Engineer: The target is 7,8-dihydroneopterin aldolase from Clostridia, possibly one domain of it.
Target sequence: MEKEDLLLVKGMQFWAKHGYFPEENTLGQRFVVDVEVSIDMSHTCTTDDLTGSLSYMDVYAIAERVATKEQYRTVQRIAQRIADEIIAAYPIKQVRVTVKKPSVAIGGIVEYSGCSIVREPQKN
Starting nanobody, numbered straight along the chain: EVQLVESGGGVVQPGGSLRLSCVASRILSRYYMMAWYRQTPGNQRDWLATIRSDGGTFYADSVKGRFTVSRDNAKNTVYLQMNSLRPEDTALYYCRDILRGYWGQGTLVTVSS

Backbone model:
Amino acid sequence: MEKEDLLLVKGMQFWAKHGYFPEENTLGQRFVVDVEVSIDMSHTCTTDDLTGSLSYMDVYAIAERVATKEQYRTVQRIAQRIADEIIAAYPIKQVRVTVKKPSVAIGGIVEYSGCSIVREPQKN
Amino acid sequence: EVQLVESGGGVVQPGGSLRLSCVASRILSRYYMMAWYRQTPGNQRDWLATIRSDGGTFYADSVKGRFTVSRDNAKNTVYLQMNSLRPEDTALYYCRDILRGYWGQGTLVTVSS
């Protein structure tokens, strides 16, 4: 079993107007975003030096920009956009992005609806 | 708001070198990430290198060892030093402020005999 170090930024909450229905685009709602990045952190773990390593502040800033400065119809598209931006900024191994809608109107009481996707950089 | 202007592109022979510059119109923030990308016709932009405000640098495997990203804070400028250029490095090169999402307009690099 190979080890897999993960950088975690979970529970990021944003107010935004994503959605398939016009009411969502007008009124907005809360979105919760989790990001998990697979990247070798052995240097920072052994030296206490973050230079040259992915910072959770960078992940938060990227997620915030996509979630609050862009607008999409589906949570799947939001998740893909966040994954794309992280892949296109760092030499990561893998990223999981989860986007949740806690205030979803689906005709019953649920904690949230959402999606979770996994993406890897394309090899060139 | 920040405008990014790339320069330094041109025609160079295989094995040659070029240094690209990206000038920001305003002082970069304390937590700033600048990156270089390239694009060939019909393809998505490929990430090449990133430089973070703490001095950290990151490189795509395709250019590691050949390209070096650096910055000059006094000039609000980020550089991409490209060595050992190959014909497949021919592309339109962009710089980007990753955290704010701004793109430059691009500078063309052509590597041909």
Every structure and every effect on binding discussed here comes from a model that predicts complexes and scores their interfaces; nothing is measured. Trial 1 is p.Leu99Ala, in the nanobody's CDR3. What does it do?

Analyst: The swap is predicted to be damaging, so the starting design stays the best design so far. Leu99 only grazes the target's Asp58, Ala61 and Arg65, on one helix. With Ala99 the model settles on no reliable placement, so the new contacts can't be read. A likely reason is the loss of greasy bulk beside that helix.

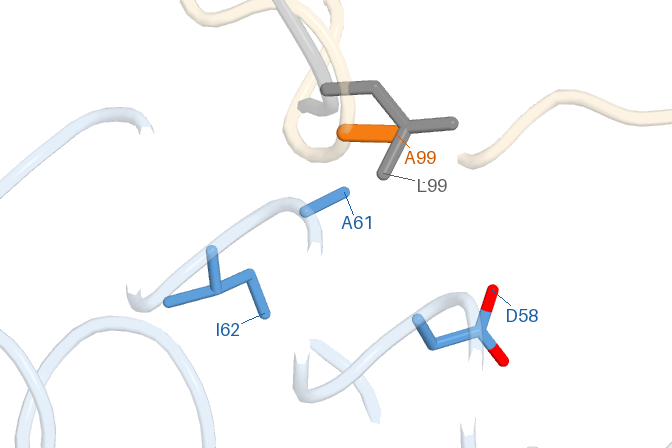
Close-up of p.Leu99Ala, with the old side chain in gray, the new one in orange and the target's Asp58, Ala61 and Ile62 in blue. Dashes in these pictures mark polar contacts in a single prediction; the description keeps to bonds found in a majority of the models.

Engineer: Trial 2 moves to CDR1 with p.Met33Glu. How does the nanobody take an acid there?

Analyst: It is predicted to be tolerated, with no clear change, and is not carried forward. Met33 lies against the target's Asp58 and Tyr90. Glu33 keeps the contact with Tyr90 and adds a hydrogen bond to it, but brings a negative charge near Asp58, which is also negative. Those effects may roughly cancel. Elsewhere, the nanobody's Leu99 now rests on the target's Ala61, and its Arg96 is no longer close to the like-charged Arg81.

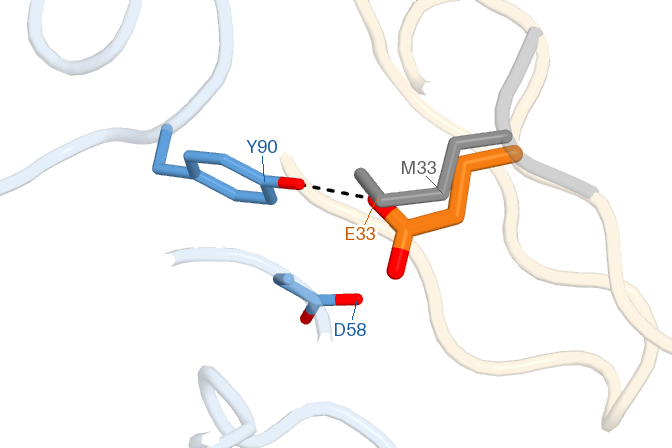
Close-up of p.Met33Glu, with the target's Asp58 and Tyr90.

Engineer: Trial 3 returns to CDR3 with p.Leu99Ser, again on the starting design. What does a small polar residue do?

Analyst: Damaging, by the prediction, and the starting design is kept. The light contacts of Leu99 with the target's Asp58, Ala61 and Arg65 give way to a complex the model can't place with confidence. Serine, like alanine, is much smaller than leucine, so missing bulk is a plausible reason here too.

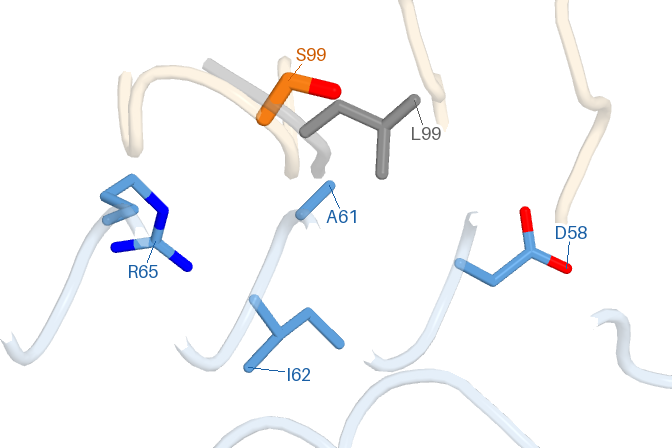
Close-up of p.Leu99Ser, with the target's Asp58, Ala61, Ile62 and Arg65.

Engineer: Trial 4 is p.Phe58Arg in CDR2, swapping an aromatic ring for a long, charged chain. The outcome?

Analyst: This swap is predicted to be damaging and is dropped. Phe58 sits across two target loops, touching Gly52 and Ser53 on one and Tyr90 and Pro91 on the other. No dependable pose emerges with Arg58, so its own contacts are unknown. Probably a charged chain is a poor replacement for a ring in this largely uncharged spot.

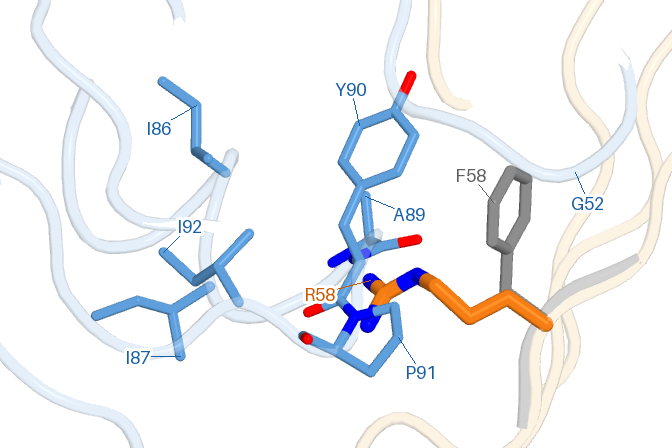
Close-up of p.Phe58Arg, the variant laid onto the earlier design's pose, with the target's Gly52, Ile86, Ile87, Ala89, Tyr90, Pro91 and Ile92.

Engineer: Trial 5 goes back to CDR1 with p.Met33Leu, one greasy side chain for another. Does so small a change register?

Analyst: Yes, it is predicted to be advantageous, and p.Met33Leu is carried forward into the best design so far. Leu33 still lies against the target's Asp58 but gives up Met33's contact with Tyr90. Meanwhile the nanobody's Leu99 now rests on the target's Ala61. That added greasy contact may help, though the acid at position 33 brought it too without a clear gain, so it can't be the whole explanation.

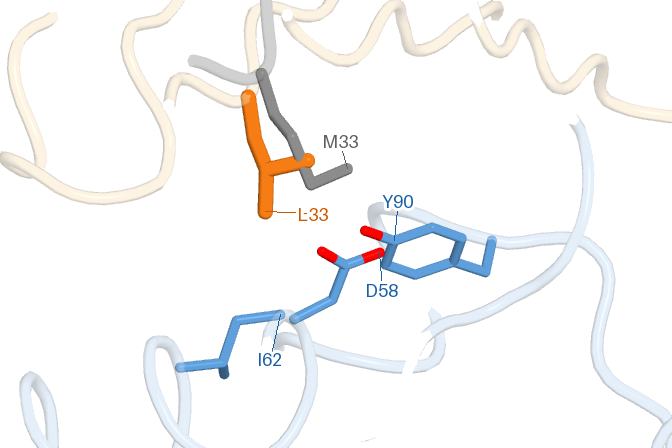
Close-up of p.Met33Leu, with the target's Asp58, Ile62 and Tyr90.

Engineer: With Leu33 in place, trial 6 tests its CDR1 neighbour: p.Tyr31His. What happens?

Analyst: The swap is predicted to be tolerated, about level with the best design so far, which stays unchanged. Tyr31 rests on the target's Met57 and hydrogen-bonds to Asp58 and to the backbone of Met57 and Asp58. His31 merely brushes Met57. So much lost contact for so little effect suggests that these bonds add little to the predicted binding.

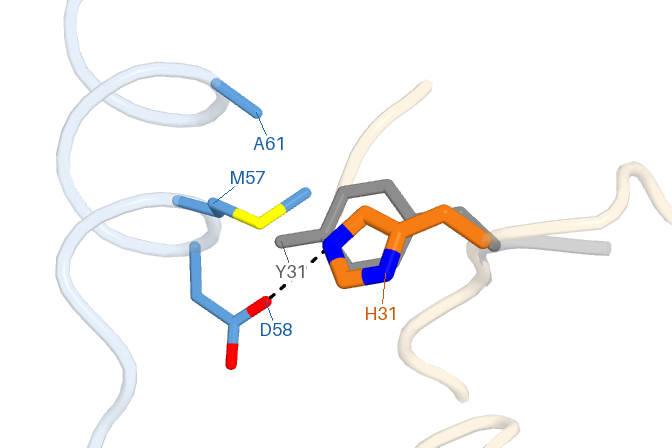
Close-up of p.Tyr31His, with the target's Met57, Asp58 and Ala61.

Engineer: Trial 7 places a rigid residue in CDR2, p.Thr57Pro. Is the loop affected?

Analyst: Predicted to be tolerated, it brings no clear change and is not adopted. Thr57 only skims the target's Gly52, and Pro57 makes no lasting contact, so there is little to lose directly. Further away, the backbone of the nanobody's Leu99 gains a hydrogen bond to the target's Arg65, while Tyr31 loses its bond to the backbone of Asp58.

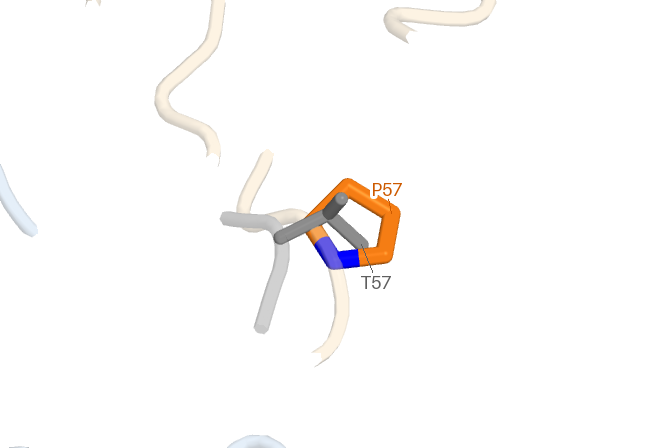
Close-up of p.Thr57Pro, where no target residue is close enough to be drawn.

Engineer: Trial 8 is p.Tyr59Asp, also in CDR2, an aromatic ring for a short acid. And this one?

Analyst: It is predicted to be damaging, so Tyr59 stays. The contacts don't explain why: both Tyr59 and Asp59 barely reach the target's Pro91, and no other contact is seen to change. The cause may lie within the nanobody itself, but nothing here shows that.

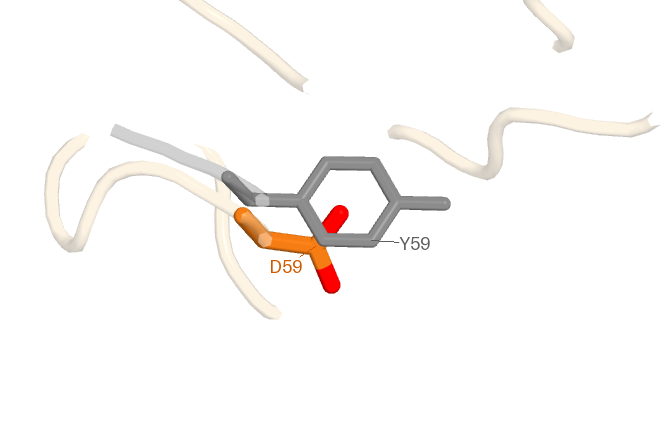
Close-up of p.Tyr59Asp, where no target residue is close enough to be drawn.

Engineer: Trial 9 gives a CDR3 glycine a side chain: p.Gly101Asn. What does the model make of it?

Analyst: The swap is predicted to be strongly advantageous, and p.Gly101Asn joins p.Met33Leu in the best design so far. Gly101 has only a faint contact with the target's Arg65, whereas Asn101 lies firmly against it. A polar side chain suits a charged neighbour, which probably contributes. The surroundings shift as well: the nanobody's Leu33 now reaches the target's Ile62, while Ile98 leaves it.

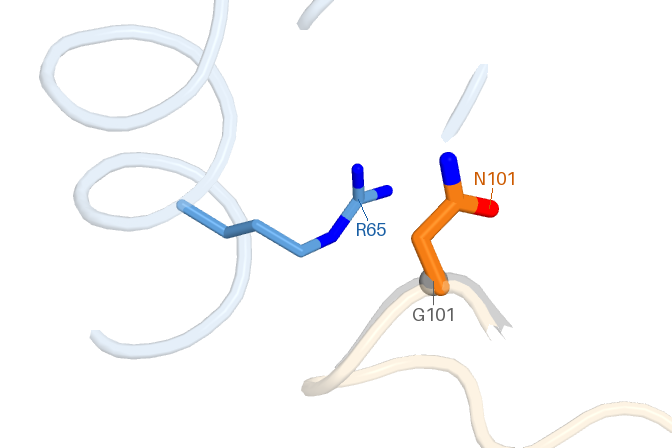
Close-up of p.Gly101Asn, with the target's Arg65.

Engineer: Trial 10 puts a larger, aromatic residue at the CDR1 position changed earlier: p.Leu33Phe. How does it fare?

Analyst: Badly: it is predicted to be strongly damaging, and Leu33 is retained. Leu33 rests on the target's Asp58 and Ile62, whereas the model finds no trustworthy arrangement for Phe33. The ring may simply be too bulky for this place, although without a reliable pose that remains a guess.

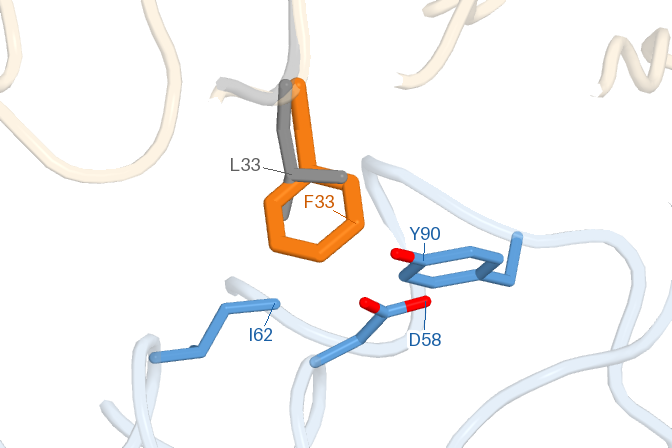
Close-up of p.Leu33Phe, the variant laid onto the earlier design's pose, with the target's Asp58, Ile62 and Tyr90.

Engineer: Trial 11 is p.Leu99Met in CDR3, which keeps the side chain greasy and of similar size. Is that enough?

Analyst: Not according to the prediction, which has it as damaging; Leu99 stays. Met99 still rests on the target's Ala61, just as Leu99 does, so the direct contact doesn't account for the drop. What does change is nearby: the nanobody's Leu33 loses its contact with the target's Ile62. That may be part of the cost.

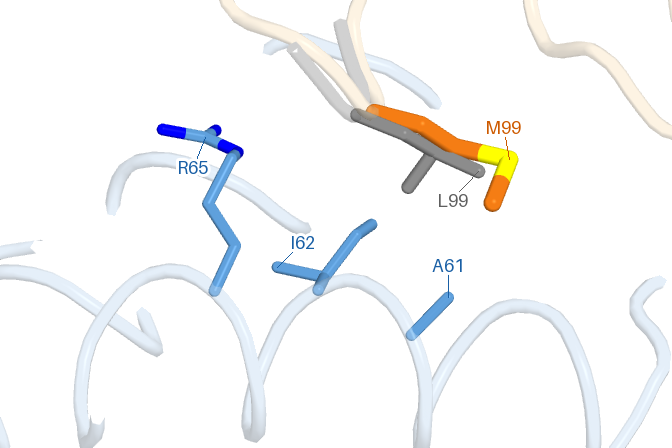
Close-up of p.Leu99Met, with the target's Ala61, Ile62 and Arg65.

Engineer: Trial 12 turns to an arginine in CDR2 with p.Arg52Ile, a charged chain for a greasy one. What follows?

Analyst: A strongly damaging effect is predicted, and Arg52 is kept. Arg52 forms a salt bridge with the target's Asp58 and hydrogen bonds to the backbone of Leu50 and Ser53. Ile52 can make neither with its side chain, and the model no longer places the complex with confidence. Losing those polar links is the likely reason.

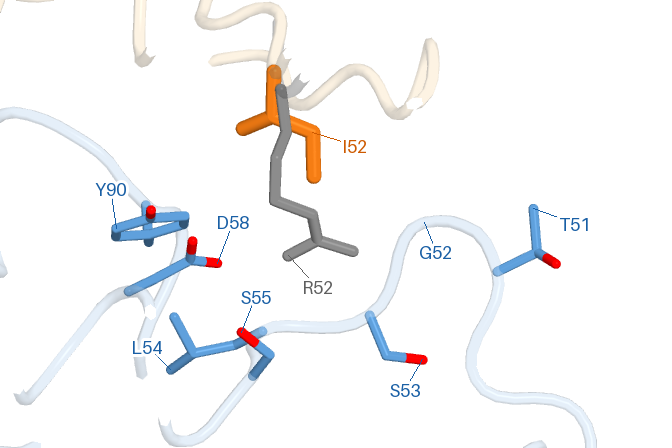
Close-up of p.Arg52Ile, with the target's Thr51, Gly52, Ser53, Leu54, Ser55, Asp58 and Tyr90.

Engineer: Trial 13 tries p.Leu99Ile in CDR3, the same atoms branched differently. Does the shape matter?

Analyst: Hardly; the swap is predicted to be tolerated, and with no clear gain it is not carried forward. Ile99 keeps the contact with the target's Ala61, and the nanobody's Ile98 comes to rest on Ile62. A branched, greasy side chain of equal size seems to serve about as well here.

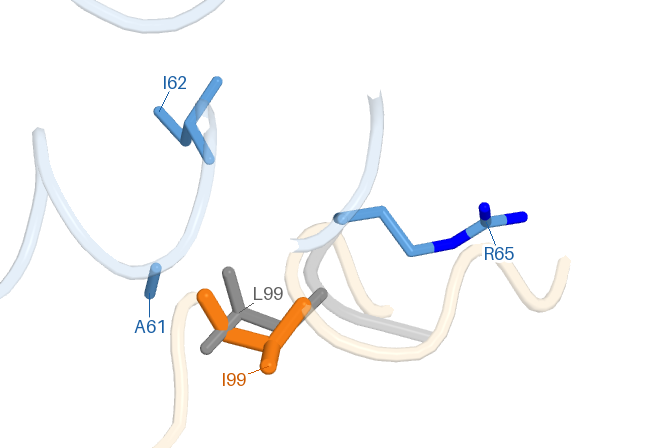
Close-up of p.Leu99Ile, with the target's Ala61, Ile62 and Arg65.

Engineer: Trial 14 repeats p.Phe58Arg in CDR2, now with Leu33 and Asn101 present. Does the new setting alter the verdict?

Analyst: It is again predicted to be damaging, this time strongly, so Phe58 remains. The ring still touches the target's Gly52, Ser53, Tyr90 and Pro91, and once more no reliable pose is found for Arg58. The same inference holds: a charged chain probably can't replace the ring's contacts with both loops.

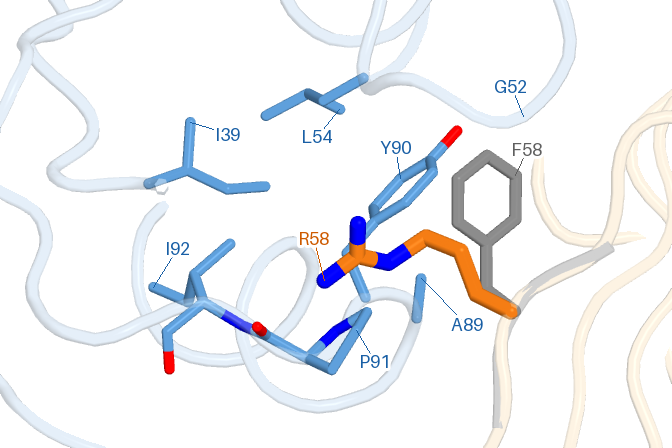
Close-up of p.Phe58Arg in the newer design, laid onto the earlier design's pose, with the target's Ile39, Gly52, Leu54, Ala89, Tyr90, Pro91 and Ile92.

Engineer: Trial 15 goes back to CDR2's arginine with p.Arg52Leu. Does leucine manage there?

Analyst: No, the swap is predicted to be strongly damaging and is rejected. Here the replacement's contacts can be seen: Leu52 lightly touches the target's Asp58 and Tyr90. The salt bridge with Asp58 and the hydrogen bonds to the backbone of Leu50 and Ser53 are gone, and an uncharged, greasy chain can't restore them.

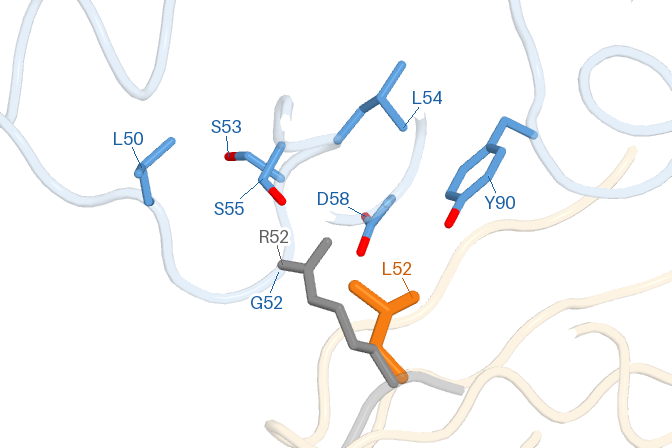
Close-up of p.Arg52Leu, with the target's Leu50, Gly52, Ser53, Leu54, Ser55, Asp58 and Tyr90.

Engineer: Trial 16 keeps some polarity at that position with p.Arg52Tyr. Is a hydroxyl group sufficient?

Analyst: It doesn't appear to be: a strongly damaging effect is predicted, and Arg52 stays. Tyrosine can form hydrogen bonds but carries no positive charge to pair with the target's Asp58. The model gives no confident placement, so whether Tyr52 makes any bond of its own is unknown. The missing charge is a reasonable explanation.

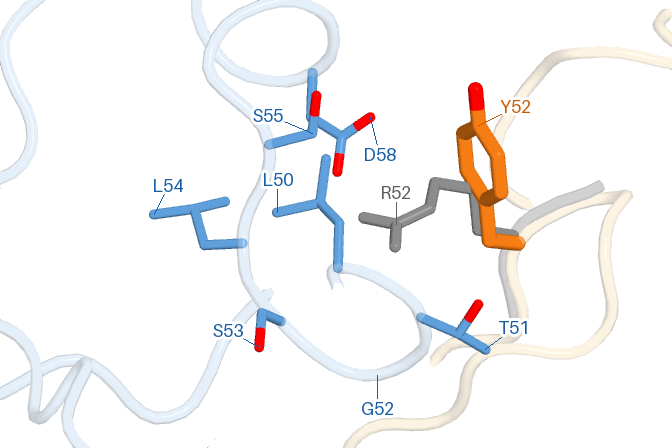
Close-up of p.Arg52Tyr, the variant laid onto the earlier design's pose, with the target's Leu50, Thr51, Gly52, Ser53, Leu54, Ser55 and Asp58.

Engineer: Trial 17 offers a positive charge in CDR1 instead, p.Leu33Lys, near that same Asp58. What is the result?

Analyst: The prediction is strongly damaging, and Leu33 is kept. Leu33 touches both the target's Asp58 and the greasy Ile62. Lys33 might be expected to pair with Asp58, but no dependable pose supports that. Perhaps a charged chain is unwelcome beside Ile62, and the nearby acid doesn't make up for it.

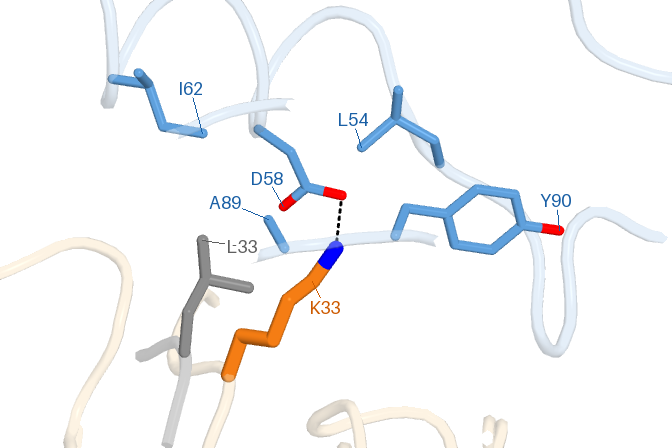
Close-up of p.Leu33Lys, with the target's Leu54, Asp58, Ile62, Ala89 and Tyr90.

Engineer: Trial 18 is p.Phe58Tyr in CDR2, which keeps the ring and adds a hydroxyl. How does it compare?

Analyst: It is predicted to be damaging, so Phe58 stays. Tyr58 keeps every contact with the target's Gly52, Ser53, Tyr90 and Pro91, and even gains a hydrogen bond to the backbone of Ser53. But the nanobody's Arg52 loses its hydrogen bonds to the backbone of Leu50 and Ser53. The added polar group may disturb that neighbour, costing more than it brings.

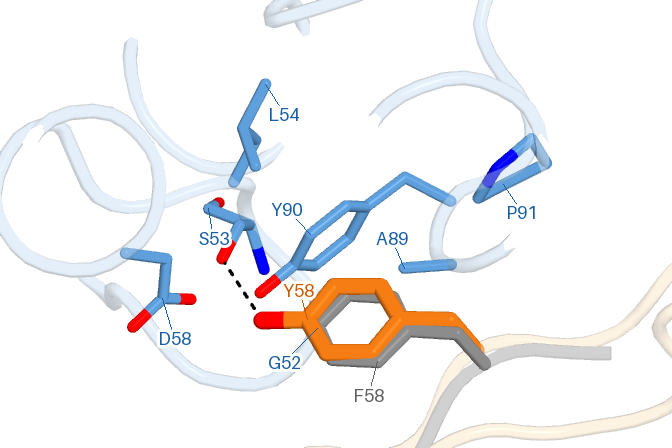
Close-up of p.Phe58Tyr, with the target's Gly52, Ser53, Leu54, Asp58, Ala89, Tyr90 and Pro91.

Engineer: Which design stands as the overall best, and how does it compare with the start?

Analyst: The overall best carries p.Met33Leu and p.Gly101Asn, and is predicted to be strongly advantageous over the starting design.
Final sequence: EVQLVESGGGVVQPGGSLRLSCVASRILSRYYLMAWYRQTPGNQRDWLATIRSDGGTFYADSVKGRFTVSRDNAKNTVYLQMNSLRPEDTALYYCRDILRNYWGQGTLVTVSS

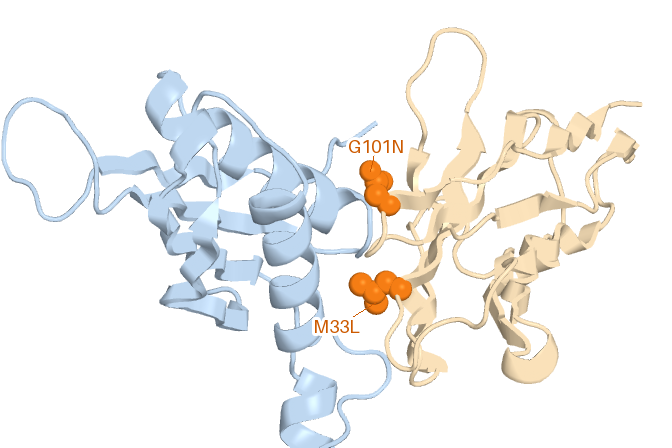
The whole final complex, with the target in pale blue, the nanobody in pale orange and the side chains that differ from the start as orange spheres.

Engineer: What does this target want from a binder, then?

Analyst: The predictions favor a positive charge facing the target's Asp58, an aromatic ring across its two loops, and fitted greasy side chains along its helix. Arg52 is the clearest case: isoleucine, leucine and tyrosine all fail badly in the model, so keep the arginine. At position 58, keep phenylalanine; arginine is damaging in both settings, and even tyrosine costs something.

Position 33 favors leucine. Methionine is somewhat worse and glutamate about equals methionine, while phenylalanine and lysine are strongly damaging, so avoid a large ring or a positive charge there. Position 99 favors leucine or isoleucine; alanine and serine are probably too small, and methionine falls short for reasons the contacts only partly show. At position 101, asparagine beside the target's Arg65 is predicted to be far better than glycine, though no other side chain is tried.

Tyr31 and Thr57 leave more freedom, since histidine and proline are tolerated there. Tyr59 is best not turned into aspartate, even though its contacts don't say why. The wider lesson is that counting bonds is not enough: Tyr58 gains one and still loses ground, while His31 gives up several at little predicted cost.